The target is the damage-inducible protein DinB from Spirochaetota, possibly one domain of it: MDTQTIKLLAEYNATANGSMNAFFTTLSDEQWKKEFRGFFNSLKSMCNHVYIGDFNWLKRFSGLRKFGFIENPIFERNIKFDETVADSVKDFIAMRNALDSRISRFADEVKTEDLDKDLIYLDSHGNEYRRNFGGLILHMFNHETHHRGMISLYLEELGIANDYSNLAAIL

The starting binder is a 117-residue nanobody (VHH): EVQLVESGGGLVQPGRSLTLSCAASGSFSSGDLMGWYRQAPGKQRELVAAIIDRGYRYADSVKGRFTISRDNAKNSIYLQMNSLRPEDTALYYCARITARYEIYIYWGQGTQVTVSS

In silico complex, binder last:
């Protein structure tokens, strides 16, 4: 894992989410909230889950050392897992874009010497962990990719053909 | 600034076909959705079809009859309308939607499609 790889993942994240958000603008409220059979049973619930995951990882990462990306009003919130942070698609798009800007800022600030350090952090249940910082950054982007695949499937069930698998397009 | 120019509208009989074209100024940027919307007299503007990269969607009322496509070399999108019905009569608008930073919708001036015996 190197800093160039982290910057690539952050750029792909912004690009992929931008493309998804464009299709989200064409959804009715009913489609945004439509229930499917998955654990995260709607586009709304799944998108909120991914947002909350990314938000909480960025806050944990700010515990490694002083970072500039965290100096933004969006991080003054305390967000619980399973909370609905955006009920409407328009609010979600705005929040997703603002968070992706912070992820890109974070990716630009990471240094090579950070990547071999351990981060001490708490999970959502208060359990303490010590894990490799570079690996946790990879975990955040991997978690996003996992859920983008699920979002893609829900969009196809709504009759929307899509593809968010092509990181190679930005190389 | 994005400018969108539609063409290809007209009067056609039920069951016939028509192709709408939309030329955009400048190149389409990654993450921008291009689409066709329509507005019948006394009704709200509604989505007909949208395309971004290889992704697409259609309104249920036109699925299987209409096809949206994109020609990057001509900086244009198209709407092939087959098996036209009187209820397809509307003013058809080309739209460009950007949603990466803020939601902006850019509209063309519209092209009239009238389906009537």
């Amino acid at each position: 894992m190197d800093t160039q790889t982290i910057k690539l993942l952050a750029e792909y994240n912004a690009t992929a989410n931008g493309s998804m958000n464009a299709f989200f603008t064409t959804l009715s409220d009913e489609q945004w909230k439509k229930e499917f059979r998955g654990f995260f049973n709607s586009l709304k619930s799944m998108c909120n889950h991914v947002y909350i995951g990314d938000f909480n990882w960025l806050k944990r990462f700010s515990g490694l050392r002083k970072f500039g990306f965290i100096e933004n009003p969006i991080f003054e919130r305390n967000i619980k897992f399973d909370e609905t942070v955006a009920d409407s698609v328009k609010d979600f798009i705005a929040m997703r874009n603002a968070l992706d800007s912070r992820i890109s800022r974070f990716a630009d600030e990471v240094k090579t010497e950070d990547l071999d350090k351990d981060l001490i952090y708490l999970d959502s249940h208060g359990n303490e962990y010590r894990r490799n910082f570079g690996g946790l950054i990879l975990h955040m982007f991997n978690h996003e990719t996992h859920h983008r695949g699920m979002i893609s499937l829900y969009l196809e069930e709504l009759g929307i053909a899509n593809d968010y698998s092509n990181l190679a397009a930005i190389l | 600034e994005v400018q969108l120019v539609e063409s290809g509208g007209g009067l056609v009989q039920p069951g016939r076909s028509l192709t709408l074209s939309c030329a955009a100024s400048g190149s389409f940027s990654s993450g921008d959705l291009m689409g066709w919307y329509r507005q019948a007299p006394g009704k709200q503007r509604e989505l007909v079809a949208a395309i971004i990269d290889r992704g697409y969607r259609y309104a249920d009322s036109v699925k299987g009859r209409f096809t949206i496509s994109r020609d990057n070399a001509k900086n244009s999108i198209y709407l092939q309308m087959n098996s036209l019905r009187p209820e397809d009569t509307a003013l058809y608008y080309c739209a460009r939607i950007t949603a990466r930073y803020e939601i902006y919708i850019y509209w063309g001036q519209g092209t009239q499609v009238t389906v009537s015996s």

The site is mostly helical, comprising target residues from A14 to Q31 and from I93 to S104, together with A169, I170 and a loop around A161. Initially, binder L33 (CDR1), L47 (framework), I52 and R57 (CDR2) cover target S19, A22, F23 and T26. Binder Y56 pairs backbones with target A161, and the CDR3 backbone hydrogen-bonds to target N97. Numbering is sequential along each chain and follows no antibody scheme. All structures and binding effects are model predictions, and experiments might show otherwise. Each mutant is compared with the parent sequence, the best design up to that point.

## Mutant 1: G31M, A50F

Due to G31M and A50F, the predicted interaction is severely undermined. Binder G31 lies loosely beside target G18, S19 and A22, and binder A50 grazes target F23. Both residues grow, so crowding is possible, but the mutant cannot be placed reliably and neither mutation can be singled out.

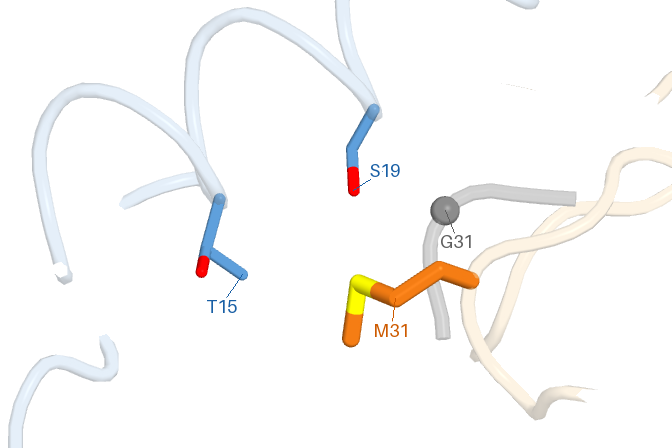
G31M overlaid on the parent pose near target T15 and S19, with the old side chain gray, the new one orange and target residues blue. Here and below, any dashes link polar atoms that lie close in one sampled model; the discussion ignores those that don't recur across predictions.

## Mutant 2: A50F, I52Y, Y101L

The effect of A50F, I52Y and Y101L on predicted binding is strongly negative. Binder I52 rests against target S19 and F23, with binder A50 nearby. Two new aromatic rings may overfill the space around F23, although no dependable complex emerges to show it.

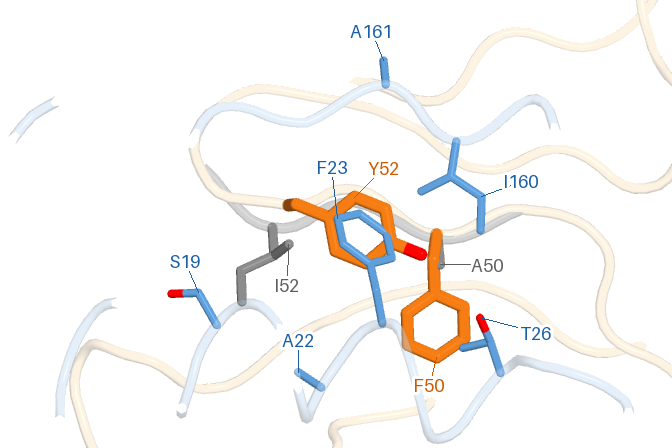
I52Y and A50F overlaid on the parent pose, with target S19, A22, F23 and T26.

## Mutant 3: L33V, I52Y

L33V and I52Y, within the binding region of the nanobody, are predicted to disfavor binding heavily. Binder L33 covers target A22, F23 and T26, sharing F23 with binder I52. The new contacts are uncertain, but shortening one aliphatic side chain and enlarging the other plausibly spoils their joint fit around that ring.

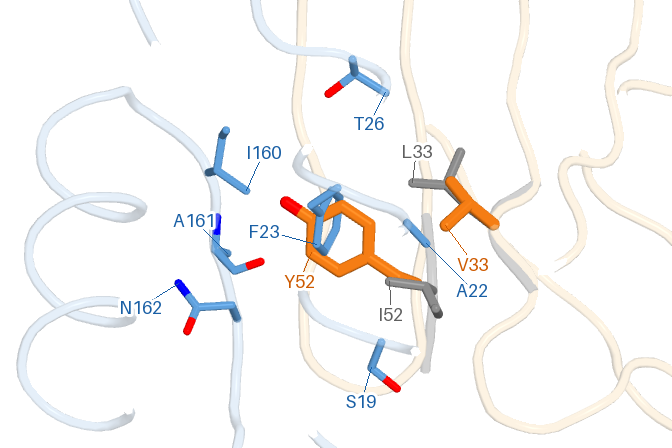
I52Y and L33V overlaid on the parent pose, with target S19, A22, F23 and T26.

## Mutant 4: I52L, A99V

I52L with A99V seems to diminish predicted affinity. Binder A99 sits against target N21 and A22 and bonds to target N97 through its backbone. Both mutations preserve hydrophobicity while altering branching, which suggests that shape matters along this helix, though the mutant's placement is unresolved.

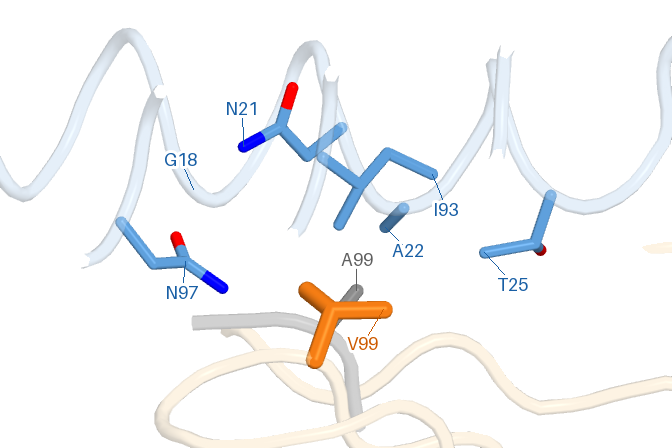
A99V with target G18, N21, A22 and N97.

## Mutant 5: G31L, A99M, Y101T

Due to G31L, A99M and Y101T, the modelled interaction is greatly weakened. Binder G31 and A99 both approach target A22, while binder Y101 makes a backbone hydrogen bond to target N97. Methionine may be too long for position 99, but without a trustworthy structure the other mutations remain suspects too.

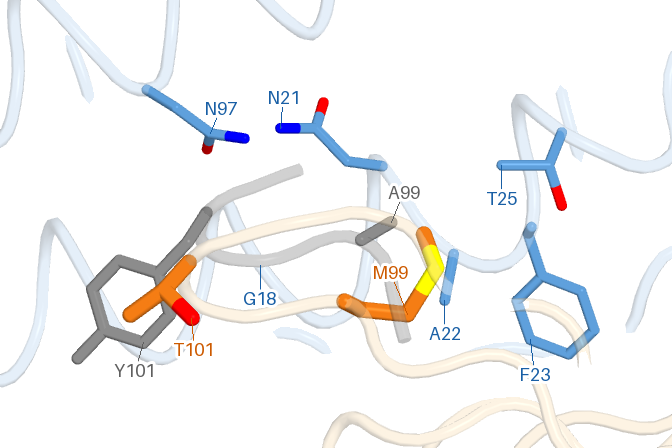
A99M and Y101T overlaid on the parent pose, with target G18, N21, A22 and N97.

## Mutant 6: I52T, Y56M

The computed effect of I52T and Y56M on binding is strongly negative. The mutant has no well-defined orientation on the target. Threonine probably gives target F23 less nonpolar cover than isoleucine does. Methionine could retain the backbone bond to target A161, but lacks the ring that may support it.

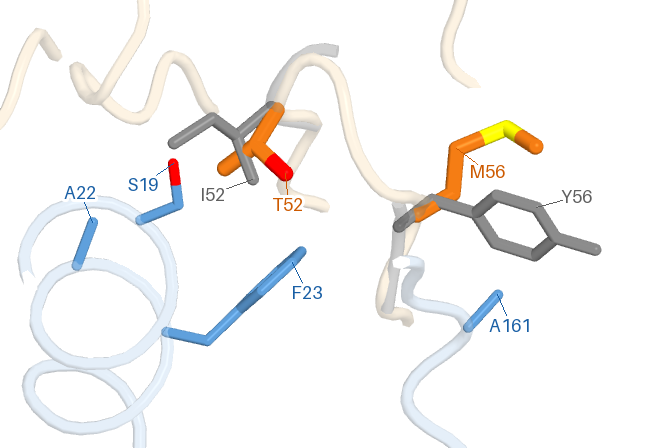
Y56M and I52T overlaid on the parent pose, with target S19, A22, F23 and A161.

## Mutant 7: L33Q, R100L

L33Q and R100L in the binding loops are expected to disfavor binding sharply. Binder R100 bonds to target N97 through its backbone, as leucine also could, whereas glutamine at 33 brings a polar amide to nonpolar target A22 and F23. That mismatch is a plausible cause, with no reliable complex to confirm it.

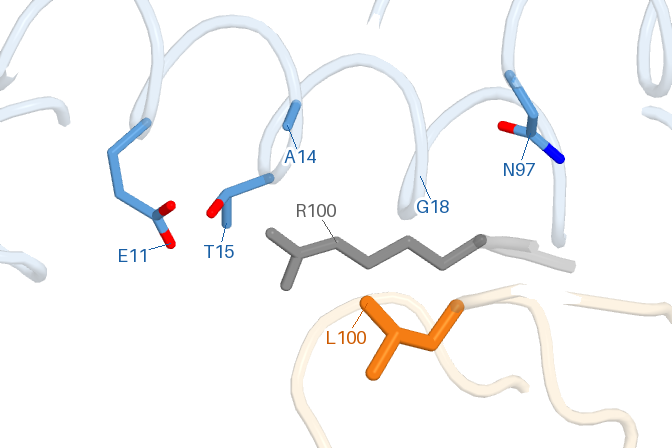
R100L overlaid on the parent pose, with target E11, A14, T15 and N97.

## Mutant 8: Y56W, Y101S

Y56W with Y101S seems to leave predicted affinity about intact. Binder W56 retains the packing and backbone pairing with target A161, and the new serine retains the backbone bond to target N97, although binder A99 loses its contact with target A22. Reliance on main-chain atoms may explain this tolerance. The starting design remains the parent sequence.

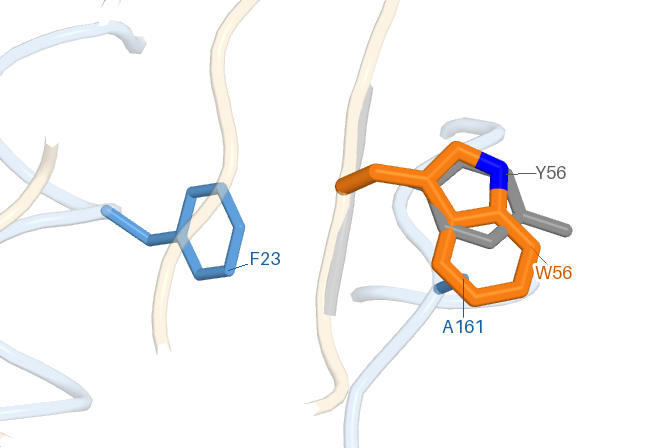
Y56W with target F23 and A161.

## Mutant 9: G31F, E102T

Due to G31F and E102T, the predicted interaction is reinforced. Where glycine only skirted the helix, binder F31 lies against target T15, A169 and I170, and its backbone hydrogen-bonds to target S19. Binder residue 102 merely brushes target N97 before and after, so the ring bridging these largely nonpolar side chains is the likelier contributor, though it is not tested alone.

CDR3 contacts also shift. Binder Y101 gives up its backbone bond to target N97 and lies along target A14, D100, S101 and S104, while binder R100 forms a salt bridge with target E11. Both mutations enter the parent sequence.

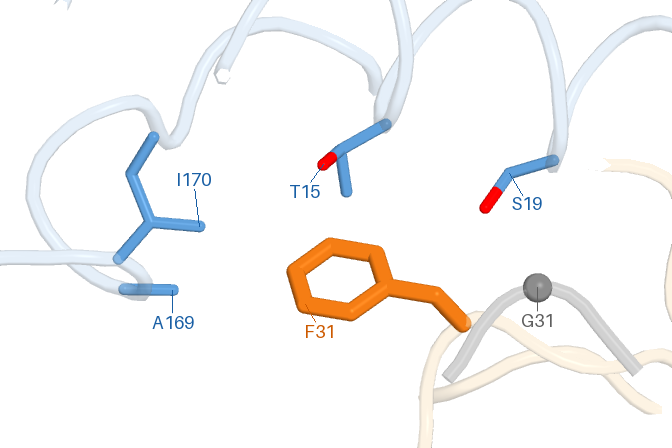
G31F with target T15, S19, A169 and I170.

## Mutant 10: L33V, Y56W, A99Y

The effect of L33V, Y56W and A99Y on modelled binding is strongly negative. No credible complex is obtained, but Y56W was tolerated earlier, which points toward the other two. Valine may fall short of target A22 and F23, and tyrosine may not fit where binder A99 meets target G18, N21 and A22.

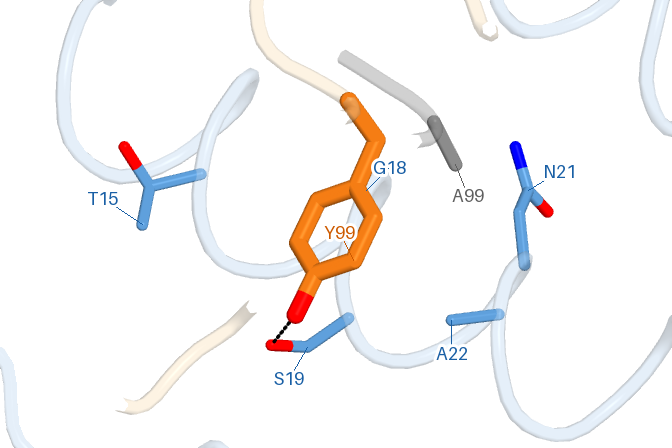
A99Y with target G18, S19, N21 and A22.

## Mutant 11: G55M, Y101H

G55M and Y101H, within the binding region, are predicted to disfavor binding markedly. Binder G55 skims target F23, A161 and N162, and binder Y101 hydrogen-bonds to target S104. The mutant's geometry is undetermined, but methionine could crowd or strain CDR2, and histidine offers a smaller, more polar ring to the target helices.

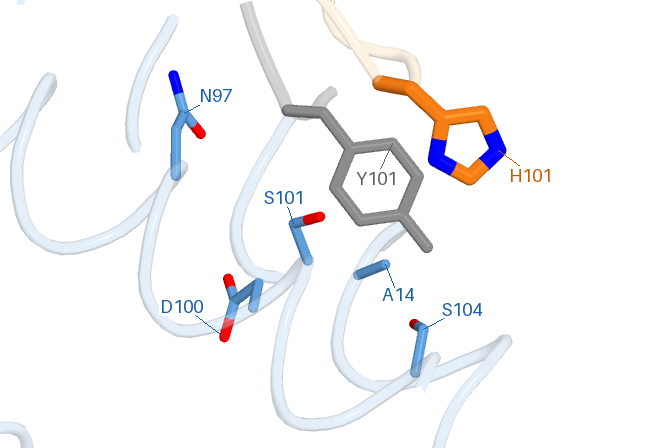
Y101H overlaid on the parent pose, with target A14, D100, S101 and S104.

## Mutant 12: Y56D, R100N

Y56D with R100N seems to diminish computed affinity greatly. Aspartate puts a charge where an aromatic residue met target A161, and asparagine cannot reproduce the salt bridge from binder R100 to target E11. Either could contribute, and the mutant's contacts are too uncertain to distinguish them.

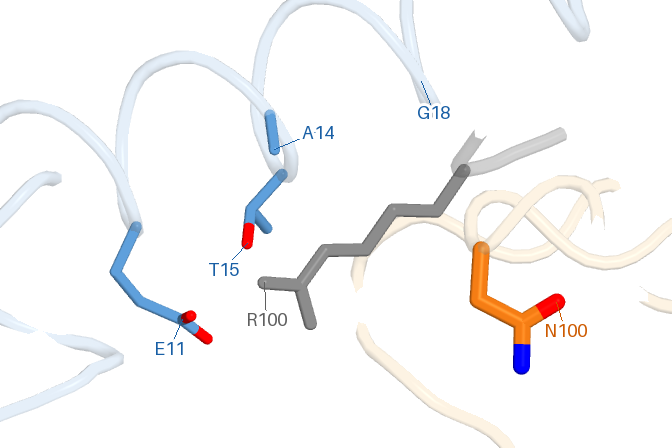
R100N overlaid on the parent pose, with target E11, A14, T15 and G18.

## Mutant 13: A99T, R100P, Y101F

Due to A99T, R100P and Y101F, the modelled interaction is strengthened. Binder T99 keeps contact with target G18, binder P100 with target A14, and binder F101 with the surface that tyrosine covered. The salt bridge to target E11 and the hydrogen bonds to target N97 and S104 disappear, as does the packing of residue 99 against target N21 and A22. Meanwhile, binder I103 gains contact with target N21 and T25.

The contacts alone do not explain the gain. Proline may stiffen CDR3 in a suitable shape, but its role is not isolated. All three mutations are carried forward.

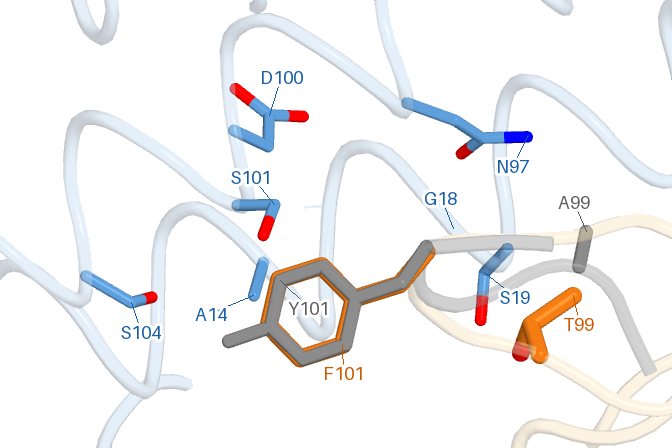
Y101F and A99T with target A14, G18, N97, D100, S101 and S104.

## Mutant 14: F31Q, T99Q

The predicted effect of F31Q and T99Q on binding is strongly negative. A flexible amide replaces the ring on target T15 and I170, and a longer side chain replaces threonine against target G18. Lost nonpolar packing and crowding are both reasonable inferences, although the model does not settle on a complex.

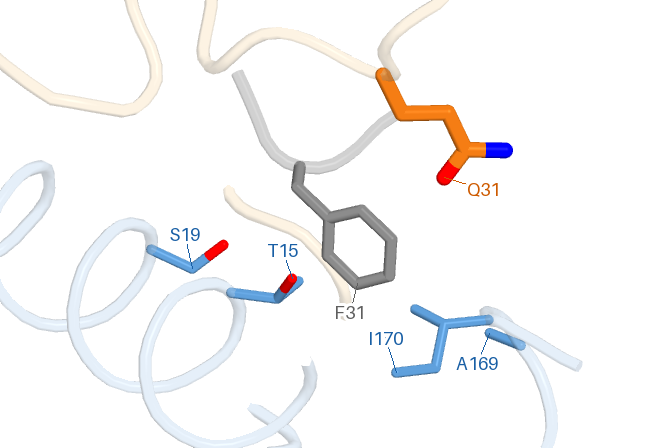
F31Q overlaid on the parent pose, with target T15, S19, A169 and I170.

## Mutant 15: S30R, F101Y

S30R and F101Y in the binding loops are predicted to favor binding to the target. Binder Y101 keeps the ring contacts with target A14, D100, S101 and S104 and restores the hydrogen bond to S104. Binder S30 had no steady partner, and R30 only grazes target N166 and A169. The tyrosine hydroxyl is the more evident explanation, though arginine may contribute. Both mutations are kept.

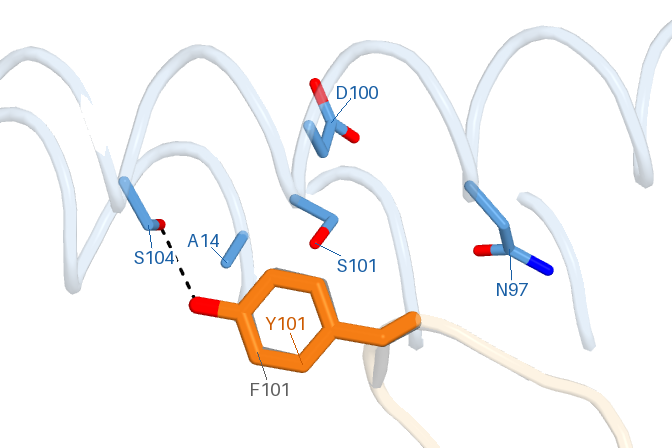
F101Y with target A14, D100, S101 and S104.

## The resulting design and its interface

Mutant 15 is the best design overall, with a confidently modelled interface and far better predicted binding than the start. It carries S30R, G31F, A99T, R100P and E102T: EVQLVESGGGLVQPGRSLTLSCAASGSFSRFDLMGWYRQAPGKQRELVAAIIDRGYRYADSVKGRFTISRDNAKNSIYLQMNSLRPEDTALYYCARITTPYTIYIYWGQGTQVTVSS

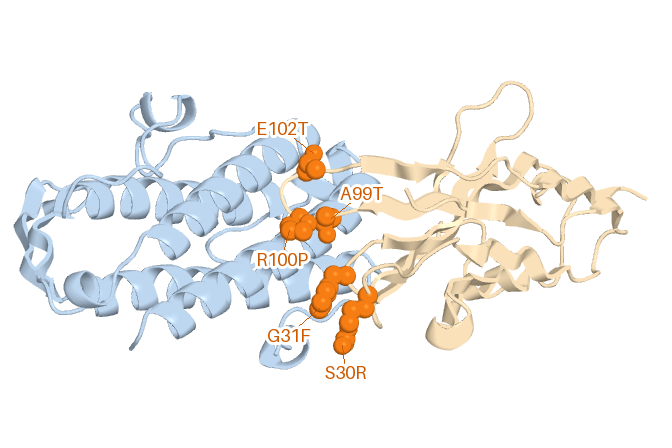
The whole final complex, with the target pale blue, the binder pale orange and side chains that differ from the start as orange spheres.

The predictions favor an aliphatic center, with binder L33 and I52 around target F23 and binder L47 on target T26. Beside it, binder R57 hydrogen-bonds to target T26 and Q31, and an aromatic residue at binder position 56 pairs backbones with target A161. At binder position 31 they favor phenylalanine, reaching target T15 and I170. Methionine, leucine and glutamine there occur only in much poorer mutants.

In CDR3, the predictions favor a small residue at 99 against target G18, proline at 100 against target A14, tyrosine at 101 bonded to target S104, and isoleucine at 103 on target N21, T25 and I93. The salt bridge to target E11 appears dispensable. They argue against reshaping or adding polarity to binder positions 33 and 52, placing long or bulky side chains at 50, 55 or 99, and putting an acid at 56. Because every mutant combines mutations, each of these preferences is an inference from the combinations tried.